# A nanobody against the molybdopterin synthase sulfur carrier subunit

The target is the molybdopterin synthase sulfur carrier subunit from Laurasiatheria.

Target sequence: MVPRCQVEVLYFAKSAEITGIRSETISVPQEIKALQLWNEIETRHPRLADVRNQVIFAVRQEYVELGDQLLLLQSGDEIAIIPPISGG

Starting nanobody, numbered sequentially like the target: QVQLVESGGGLVQAGGSLRLSCAVSGRTFSDGAMGWFRQAPGKEREFVATIIWSIGVKLYADSVKGRFTISRDTAKNMVFLQMNSLKIEDTALYYCAVSRNYGFDLKDPKGGYDYWGQGTQVTVSS

The two are predicted to dock like this:
């Protein structure tokens, strides 16, 4: 059984528009694959699927490729969802 | 007019450390990314690290992750590369680059980086 922690998800640009909020705290397993973490966030905000292939996904201000990379999280860690800046 | 000036290169023993600096003058690139690339003789320029300026999110090449740390000083319009545990294969001319936005592959030296410095040499000896 994997312990859970409380992380803060930060939504930038289009992702903030999609979710209607700039941040939220969510409970996730401390040990989780990057893609699984994205899926937990997307489940809470299904329209984030619209930007999934365009976003920079970051943990503790460091880019993480969405895939099988195993993340070790602690309460208070920040997850950033950063779609590209567009001109309009 | 935009200028990028790198400094901090030099000769260092394997296992040693260096800190590179890049100062950007002429304008602020608040919507962009600023980073480091390197080129060894006879090789293509390759990605080292970049930082998304306004947000502070960092990207690293796999070959340097855990050894190099990029950071920024937004007030001074500067970016830094702390290089620890240097290896002979890190020997290269290190370039600072900056972009107006980050809507491109930030790891691609042929992507959307608009301005480049002239480079600072890092040489790692055994």
């Amino acid at each position: 059984m994997v312990p859970r922690c409380q992380v803060e998800v930060l939504y930038f640009a289009k992702s903030a528009e999609i979710t209607g909020i700039r941040s939220e705290t969510i409970s996730v397993p401390q040990e989780i694959k990057a893609l699984q973490l994205w899926n937990e966030i997307e489940t809470r905000h299904p329209r984030l699927a619209d930007v999934r292939n365009q976003v920079i996904f970051a943990v503790r201000q460091e880019y993480v490729e969405l895939g099988d990379q195993l993340l070790l999280l602690q309460s208070g860690d920040e997850i950033a969802i950063i779609p590209p800046i567009s001109g309009g | 007019q935009v200028q990028l000036v790198e400094s901090g290169g030099g000769l260092v023993q394997a296992g040693g450390s260096l800190r590179l600096s890049c100062a950007v003058s002429g304008r602020t690139f608040s919507d962009g990314a600023m980073g480091w690339f390197r080129q060894a003789p006879g090789k293509e320029r390759e990605f080292v690290a970049t930082i998304i300026w306004s947000i502070g999110v960092k990207l690293y090449a796999d070959s340097v992750k855990g050894r190099f740390t990029i950071s920024r000083d937004t007030a001074k319009n500067m970016v830094f590369l702390q290089m620890n545990s240097l290896k002979i294969e890190d020997t290269a001319l290190y370039y600072c680059a900056v972009s107006r936005n980050y809507g491109f592959d930030l790891k691609d030296p042929k992507g959307g980086y608009d301005y480049w410095g002239q480079g600072t040499q890092v040489t790692v000896s055994s």

Every structure and binding effect described here is predicted by computation, not measured.

## CDR2 and CDR3 at the target surface

Trial 1 gives the binder tyrosine in place of Ile55, arginine in place of Lys58 and tryptophan in place of Tyr102. In CDR2, Ile55 touches the target's Phe12 and Ile82, while Lys58 forms backbone hydrogen bonds with the target's Gln61 and Tyr63. In CDR3, Tyr102 rests on the target's Ile82, Pro84 and Ile85. Together the replacements improve predicted binding, and this variant becomes the template, the best design so far and the basis for further trials.

Tyr55 covers the target's Leu10, Phe12, Gln61 and Ala80 and hydrogen-bonds to its Glu78. Arg58 keeps the backbone pairing, lies against Gln61 and adds a hydrogen bond to the backbone of the target's Arg60. Trp102 spans the target's Ile56, Ile82, Pro83 and Pro84. Larger side chains probably fill the interface better, though their contributions cannot be separated.

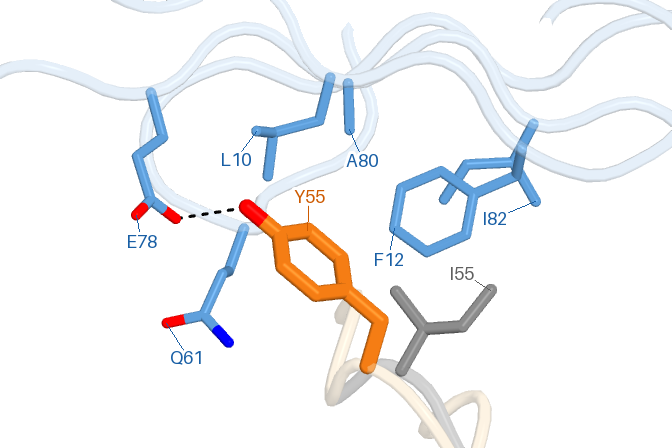
Tyrosine in place of the binder's Ile55, with the old side chain gray, the new one orange, and the target's Leu10, Phe12, Gln61, Glu78, Ala80 and Ile82 blue. Only one of the repeated predictions is pictured each time, with dashes for its possible hydrogen bonds; only those that persist from model to model count as bonds in the text.

Trial 2 puts phenylalanine in place of the binder's Lys107, a CDR3 residue that only grazes the target's Tyr63. Predicted binding strength is higher than for the template, and Phe107 is carried forward. The new ring settles against Tyr63, which the binder's Val57 now touches too. An aromatic face likely suits this tyrosine better than a flexible, charged chain does.

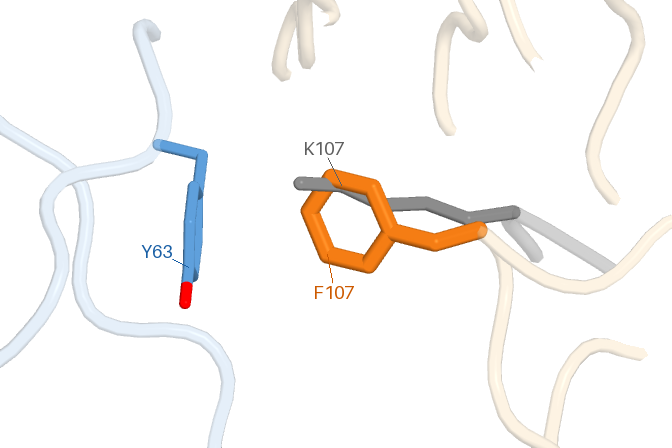
Phenylalanine in place of the binder's Lys107, beside the target's Tyr63.

## The hydrophobic patch and the Arg60 to Tyr63 loop

Trial 3 gives the binder glycine in place of Ile52, proline in place of Tyr55 and tyrosine in place of Trp102. Ile52 and Trp102 both touch the target's Ile56, and Tyr55 covers the patch around its Phe12. Modelled binding deteriorates sharply, and the template stays. No reliable complex emerges, so the cause is uncertain. Glycine removes a side chain, and proline both loses the aromatic ring and constrains the backbone; either could undermine CDR2.

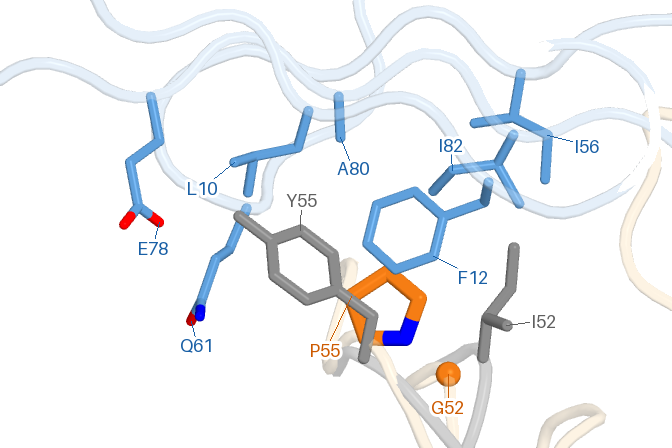
Proline in place of the binder's Tyr55 and glycine in place of its Ile52, near the target's Phe12, Ile56, Gln61 and Ile82.

Trial 4 puts histidine in place of the binder's Arg58, which in this template contacts the target's Arg60, Gln61 and Tyr63 and forms a salt bridge with its Glu62. Predicted affinity moves steeply downward, and arginine is retained. His58 keeps the backbone pairing and hydrogen-bonds to the Gln61 backbone, but loses the Arg60 bond and the salt bridge. The binder's Tyr55 and Asp31 also lose contacts. Histidine, shorter and mostly uncharged, probably cannot match arginine's reach along this loop.

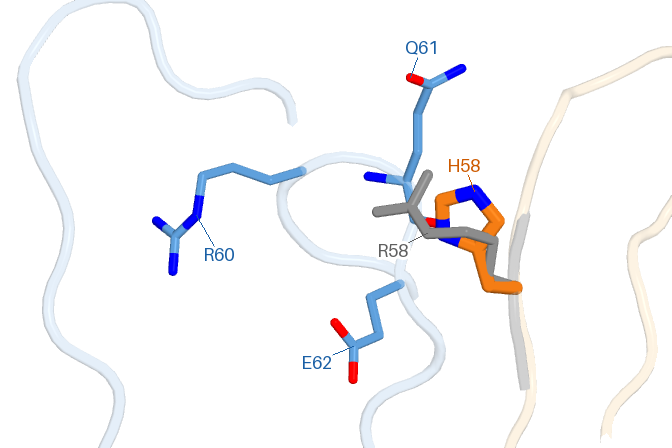
Histidine in place of the binder's Arg58, with the target's Arg60, Gln61 and Glu62.

Trial 5 gives the binder phenylalanine in place of both Gly56 and Leu59, and tyrosine in place of Trp102. Gly56 brushes the target's Gln61, Leu59 leans on its Tyr63, and Trp102 covers its Ile56 and Ile82 to Pro84. In simulations, the variant is predicted to bind far less favorably than the template and is set aside.

Each new ring finds partners on the target: Phe56 meets Gln61, Phe59 meets Ile56 and Tyr63, and Tyr102 touches Ile56, Ile82, Pro84 and Ile85 while hydrogen-bonding to the Pro83 backbone. However, the binder's Ile52 loses the target's Ile56, and Tyr55 loses its Glu78 bond and its packing against Gln61. The added bulk may displace established contacts that are worth more than the new ones.

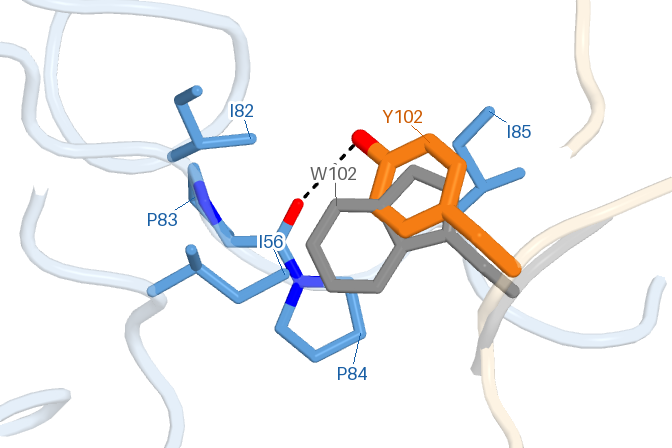
Tyrosine in place of the binder's Trp102, with the target's Ile56, Ile82, Pro83, Pro84 and Ile85.

Trial 6 gives the binder serine in place of Asp31, lysine in place of Tyr55 and serine in place of Arg58. Asp31, in CDR1, touches the target's Ile85, Tyr55 covers its Phe12 patch, and Arg58 runs along its Arg60 to Tyr63 loop. The combination greatly weakens predicted binding and is dropped. The binder cannot be placed with confidence. Plausibly, lysine brings charge to a largely nonpolar patch while serine gives up arginine's reach, but neither is tested alone.

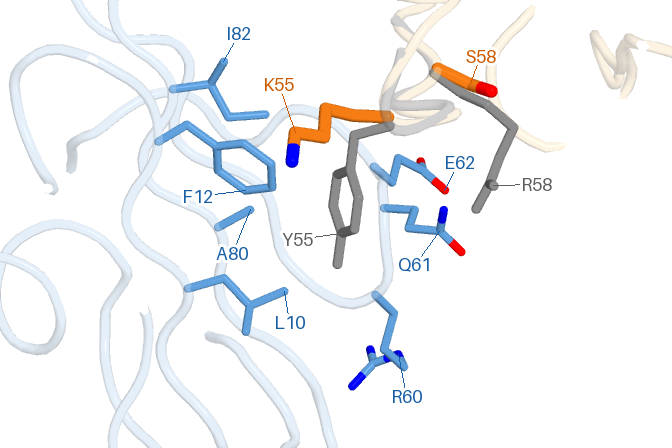
Lysine in place of the binder's Tyr55 and serine in place of its Arg58, overlaid on the template's pose near the target's Phe12, Arg60, Gln61 and Glu62.

Trial 7 puts glutamate in place of the binder's Val57, which nestles among the target's Ala58, Gln61, Tyr63 and Ile82. Computed binding strength is far lower than for the template, so valine stays. The variant has no dependable pose. Glutamate would probably have to shed water to enter this enclosed site, with no positive partner to compensate and the target's acidic Glu62 nearby.

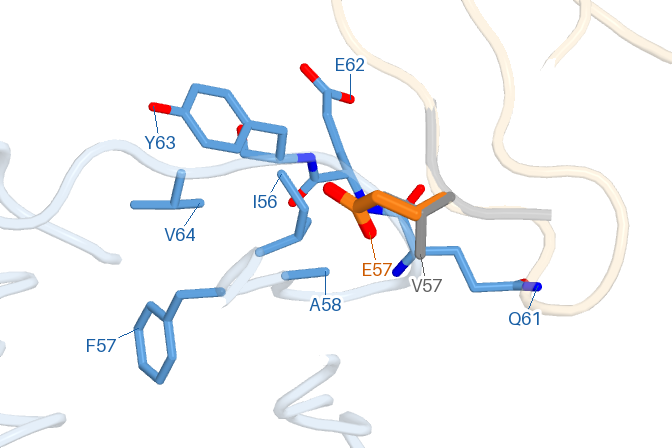
Glutamate in place of the binder's Val57, overlaid on the template's pose near the target's Ala58, Gln61, Glu62 and Tyr63.

Trial 8 gives the binder phenylalanine in place of Asp31, leucine in place of Tyr55 and methionine in place of Trp102. The outgoing residues touch the target's Ile85, its Phe12 patch and its Ile56 and Ile82 to Pro84, respectively. Predicted binding deteriorates greatly, leaving the template unchanged.

Phe31 finds no lasting partner. Leu55 keeps the target's Phe12 and Ile82 but loses its Leu10, Ala80 and Glu78. Met102 gains packing and a backbone hydrogen bond with the target's Ile85 but gives up its Ile56 and Pro83. The binder's Val57 and Arg58 lose contacts too. Hydrophobicity alone seems insufficient, perhaps because these chains cover less surface than the rings they replace.

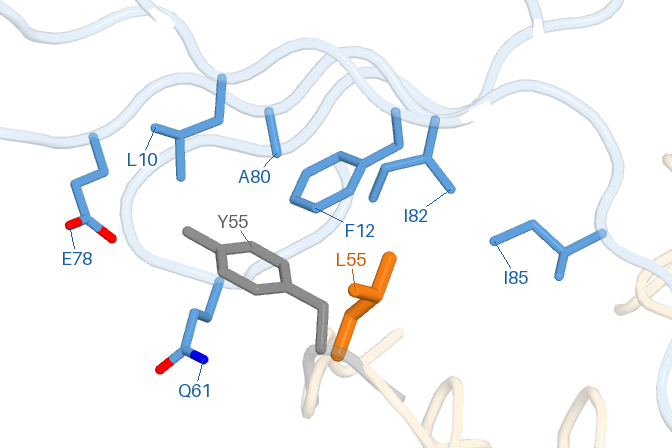
Leucine in place of the binder's Tyr55, with the target's Leu10, Phe12, Glu78, Ala80 and Ile82.

## The nonpolar side chains of CDR2

Trial 9 gives the binder phenylalanine in place of Ile52, alanine in place of Val57 and tyrosine in place of Leu59. Ile52 touches the target's Ile56, Val57 sits against its Ala58 and neighboring residues, and Leu59 meets its Tyr63. Modelled affinity moves far downward, and none of the replacements is kept. With no trustworthy structure, the reason is conjectural: the rings may crowd the interface while alanine leaves a gap.

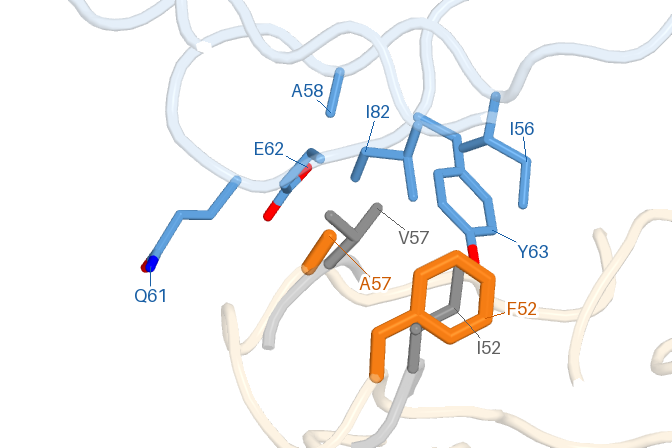
Alanine in place of the binder's Val57 and phenylalanine in place of its Ile52, near the target's Ile56, Ala58, Tyr63 and Ile82.

Trial 10 puts tryptophan in place of the binder's Tyr55, which packs against the target's Leu10, Phe12, Gln61, Ala80 and Ile82 and hydrogen-bonds to its Glu78. The variant is predicted to bind less favorably than the template, so tyrosine remains. Trp55 preserves the packing but not the Glu78 bond. The binder's Val57 also loses the target's Tyr63, and Arg58 loses its salt bridge. This single replacement suggests that tyrosine offers both the appropriate size and a well-placed hydroxyl.

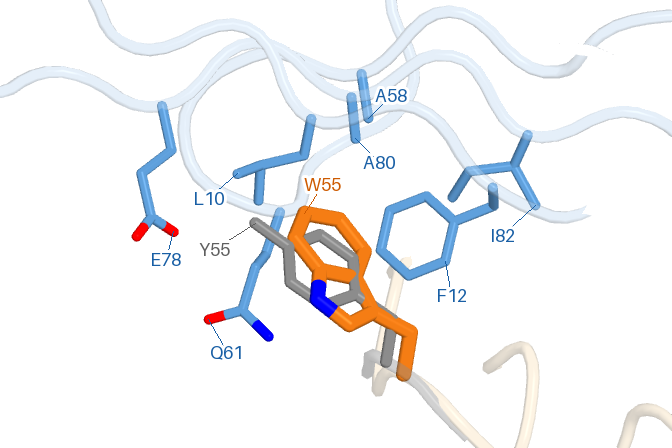
Tryptophan in place of the binder's Tyr55, with the target's Leu10, Phe12, Gln61, Glu78, Ala80 and Ile82.

Trial 11 puts aspartate in place of the binder's Leu59, which lies against the target's Tyr63. The replacement severely weakens predicted binding and is discarded. No convincing complex forms in the model. A short, charged side chain is probably a poor substitute for leucine's nonpolar surface beside the tyrosine ring.

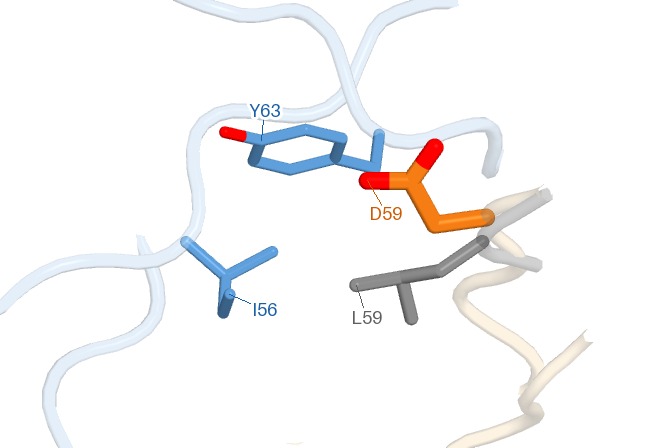
Aspartate in place of the binder's Leu59, overlaid on the template's pose near the target's Ile56 and Tyr63.

Trial 12 puts leucine in place of the binder's Ile52, which touches the target's Ile56. Predicted binding strength is higher than for the template, and Leu52 is adopted. Leucine touches the same residue, so the contacts do not explain the gain. Its branch lies one carbon farther from the backbone, which may allow a more comfortable fit.

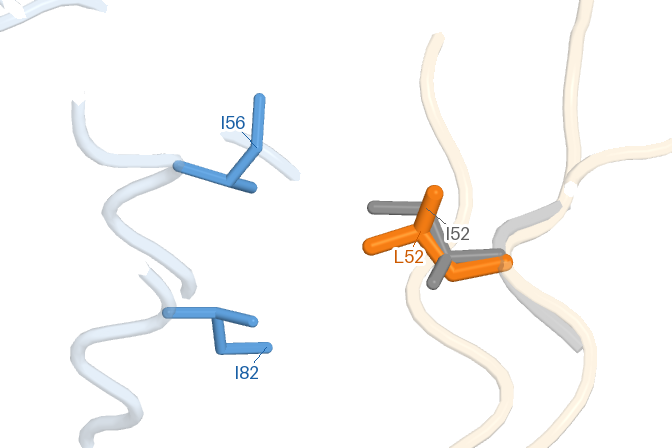
Leucine in place of the binder's Ile52, with the target's Ile56 and Ile82.

## Around the target's Tyr63 and Phe12

Trial 13 puts valine in place of the binder's Phe107, whose ring rests on the target's Tyr63. Computed binding deteriorates sharply, and phenylalanine stays. Val107 makes no persistent contact with the target, probably because it is too short to reach the tyrosine.

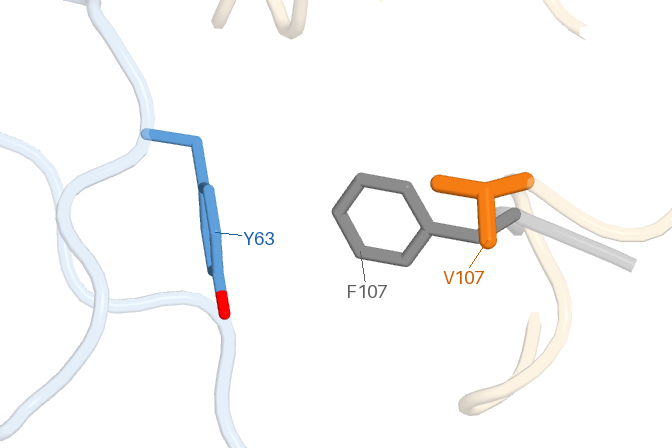
Valine in place of the binder's Phe107, near the target's Tyr63.

Trial 14 gives the binder leucine in place of Asp31, isoleucine in place of Leu52 and histidine in place of Tyr55. The outgoing residues touch the target's Ile85, Ile56 and Phe12 patch, respectively. Predicted affinity moves downward, and the template stands.

Leu31 has no steady partner, while Ile52 still meets the target's Ile56. His55 touches the target's Phe12 and Ile82 but misses its Leu10, Ala80 and Glu78. The smaller ring may cost some predicted binding, but the variant also reverses the gain of trial 12, so histidine cannot take all the blame.

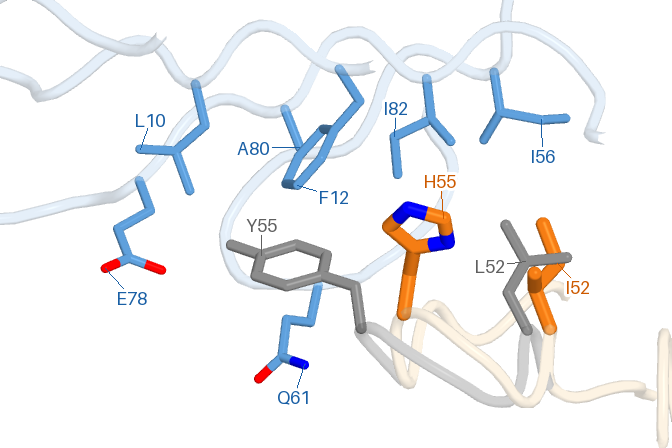
Histidine in place of the binder's Tyr55 and isoleucine in place of its Leu52, near the target's Leu10, Phe12, Ile56 and Glu78.

Trial 15 puts proline in place of the binder's Phe107, the CDR3 partner of the target's Tyr63. In simulations, the variant is predicted to bind much less favorably than the template and is not kept. Pro107 has no stable hold on the target. The binder's Tyr60 also loses the target's Glu62, and Trp102 loses its Pro83. Besides removing the aromatic contact, proline may reshape CDR3.

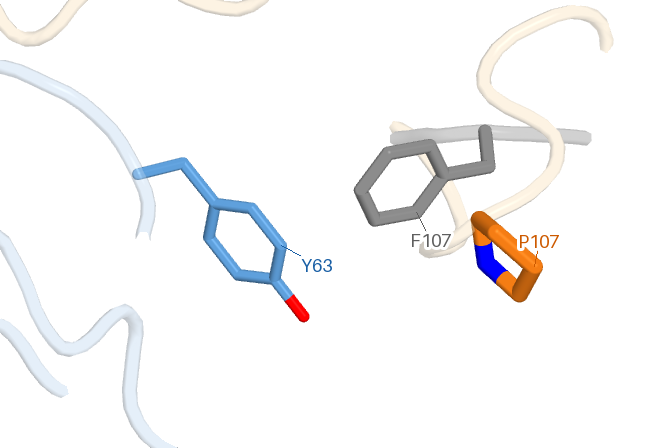
Proline in place of the binder's Phe107, near the target's Tyr63.

Trial 16 puts leucine in place of the binder's Arg58, which hydrogen-bonds to the backbone of the target's Arg60, Gln61 and Tyr63 and packs against Gln61. The replacement greatly weakens predicted binding, so arginine remains. Leu58 retains only the backbone pairing with Gln61 and Tyr63, and the binder's Val57 loses the target's Glu62. As with histidine, that pairing survives while the Arg60 bond disappears, suggesting that a long, hydrogen-bonding side chain matters here.

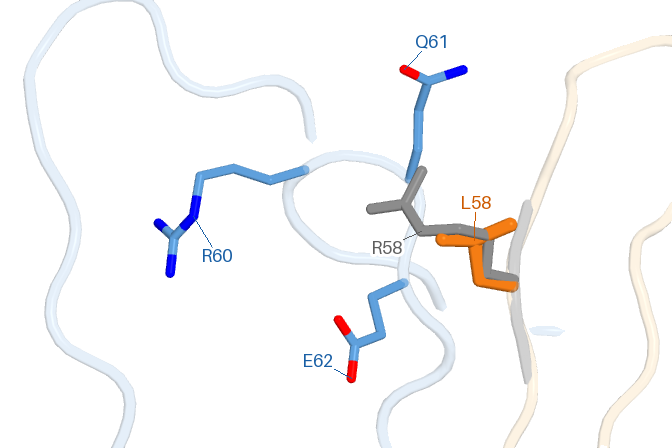
Leucine in place of the binder's Arg58, with the target's Arg60, Gln61 and Glu62.

Trial 17 puts leucine in place of the binder's Phe107, again at the contact with the target's Tyr63. Predicted binding strength is far lower than for the template, which is retained. Leu107, although larger than valine, also fails to stay in touch with the target. The position seems to need the reach and flat face of an aromatic ring.

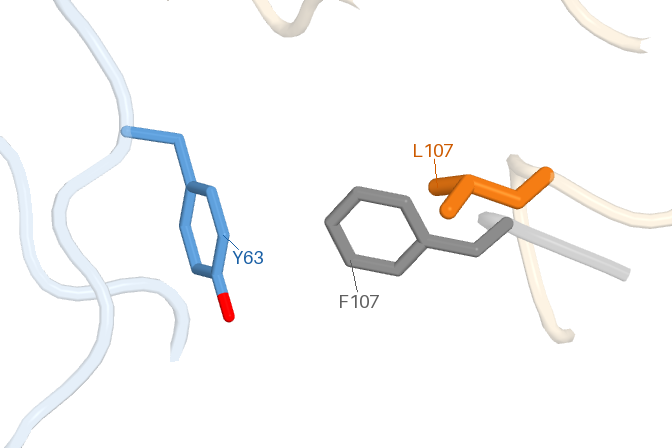
Leucine in place of the binder's Phe107, near the target's Tyr63.

## The whole interface

The best design is the template from trial 12, carrying Leu52, Tyr55, Arg58, Trp102 and Phe107. It has a confidently modelled interface and is predicted to bind far better than the starting nanobody.

Final sequence: QVQLVESGGGLVQAGGSLRLSCAVSGRTFSDGAMGWFRQAPGKEREFVATILWSYGVRLYADSVKGRFTISRDTAKNMVFLQMNSLKIEDTALYYCAVSRNWGFDLFDPKGGYDYWGQGTQVTVSS

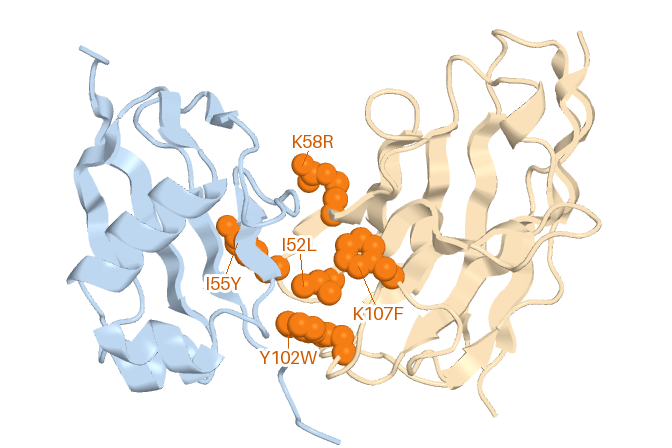
The final complex, with the target pale blue, the binder pale orange, and side chains that differ from the start as orange spheres.

The predictions favor a binder whose CDR2 pairs backbone to backbone with the target's Gln61 and Tyr63, with arginine at binder position 58 reaching the backbone of the target's Arg60. They favor tyrosine at binder position 55, covering the target's Leu10, Phe12 and Ala80 and bonding to its Glu78, and phenylalanine at binder position 107, against the target's Tyr63. Between these anchors, the binder's Leu52, Val57 and Leu59 supply modest nonpolar side chains. Its Trp102 covers the target's Ile56 and Ile82 to Pro84, although that residue's benefit is never isolated.

The predictions argue against acidic residues at binder positions 57 and 59, histidine or leucine at 58, tryptophan at 55, and small or aliphatic residues at 107. Less certainly, they also discourage smaller side chains at 55 and additional rings crowded into CDR2.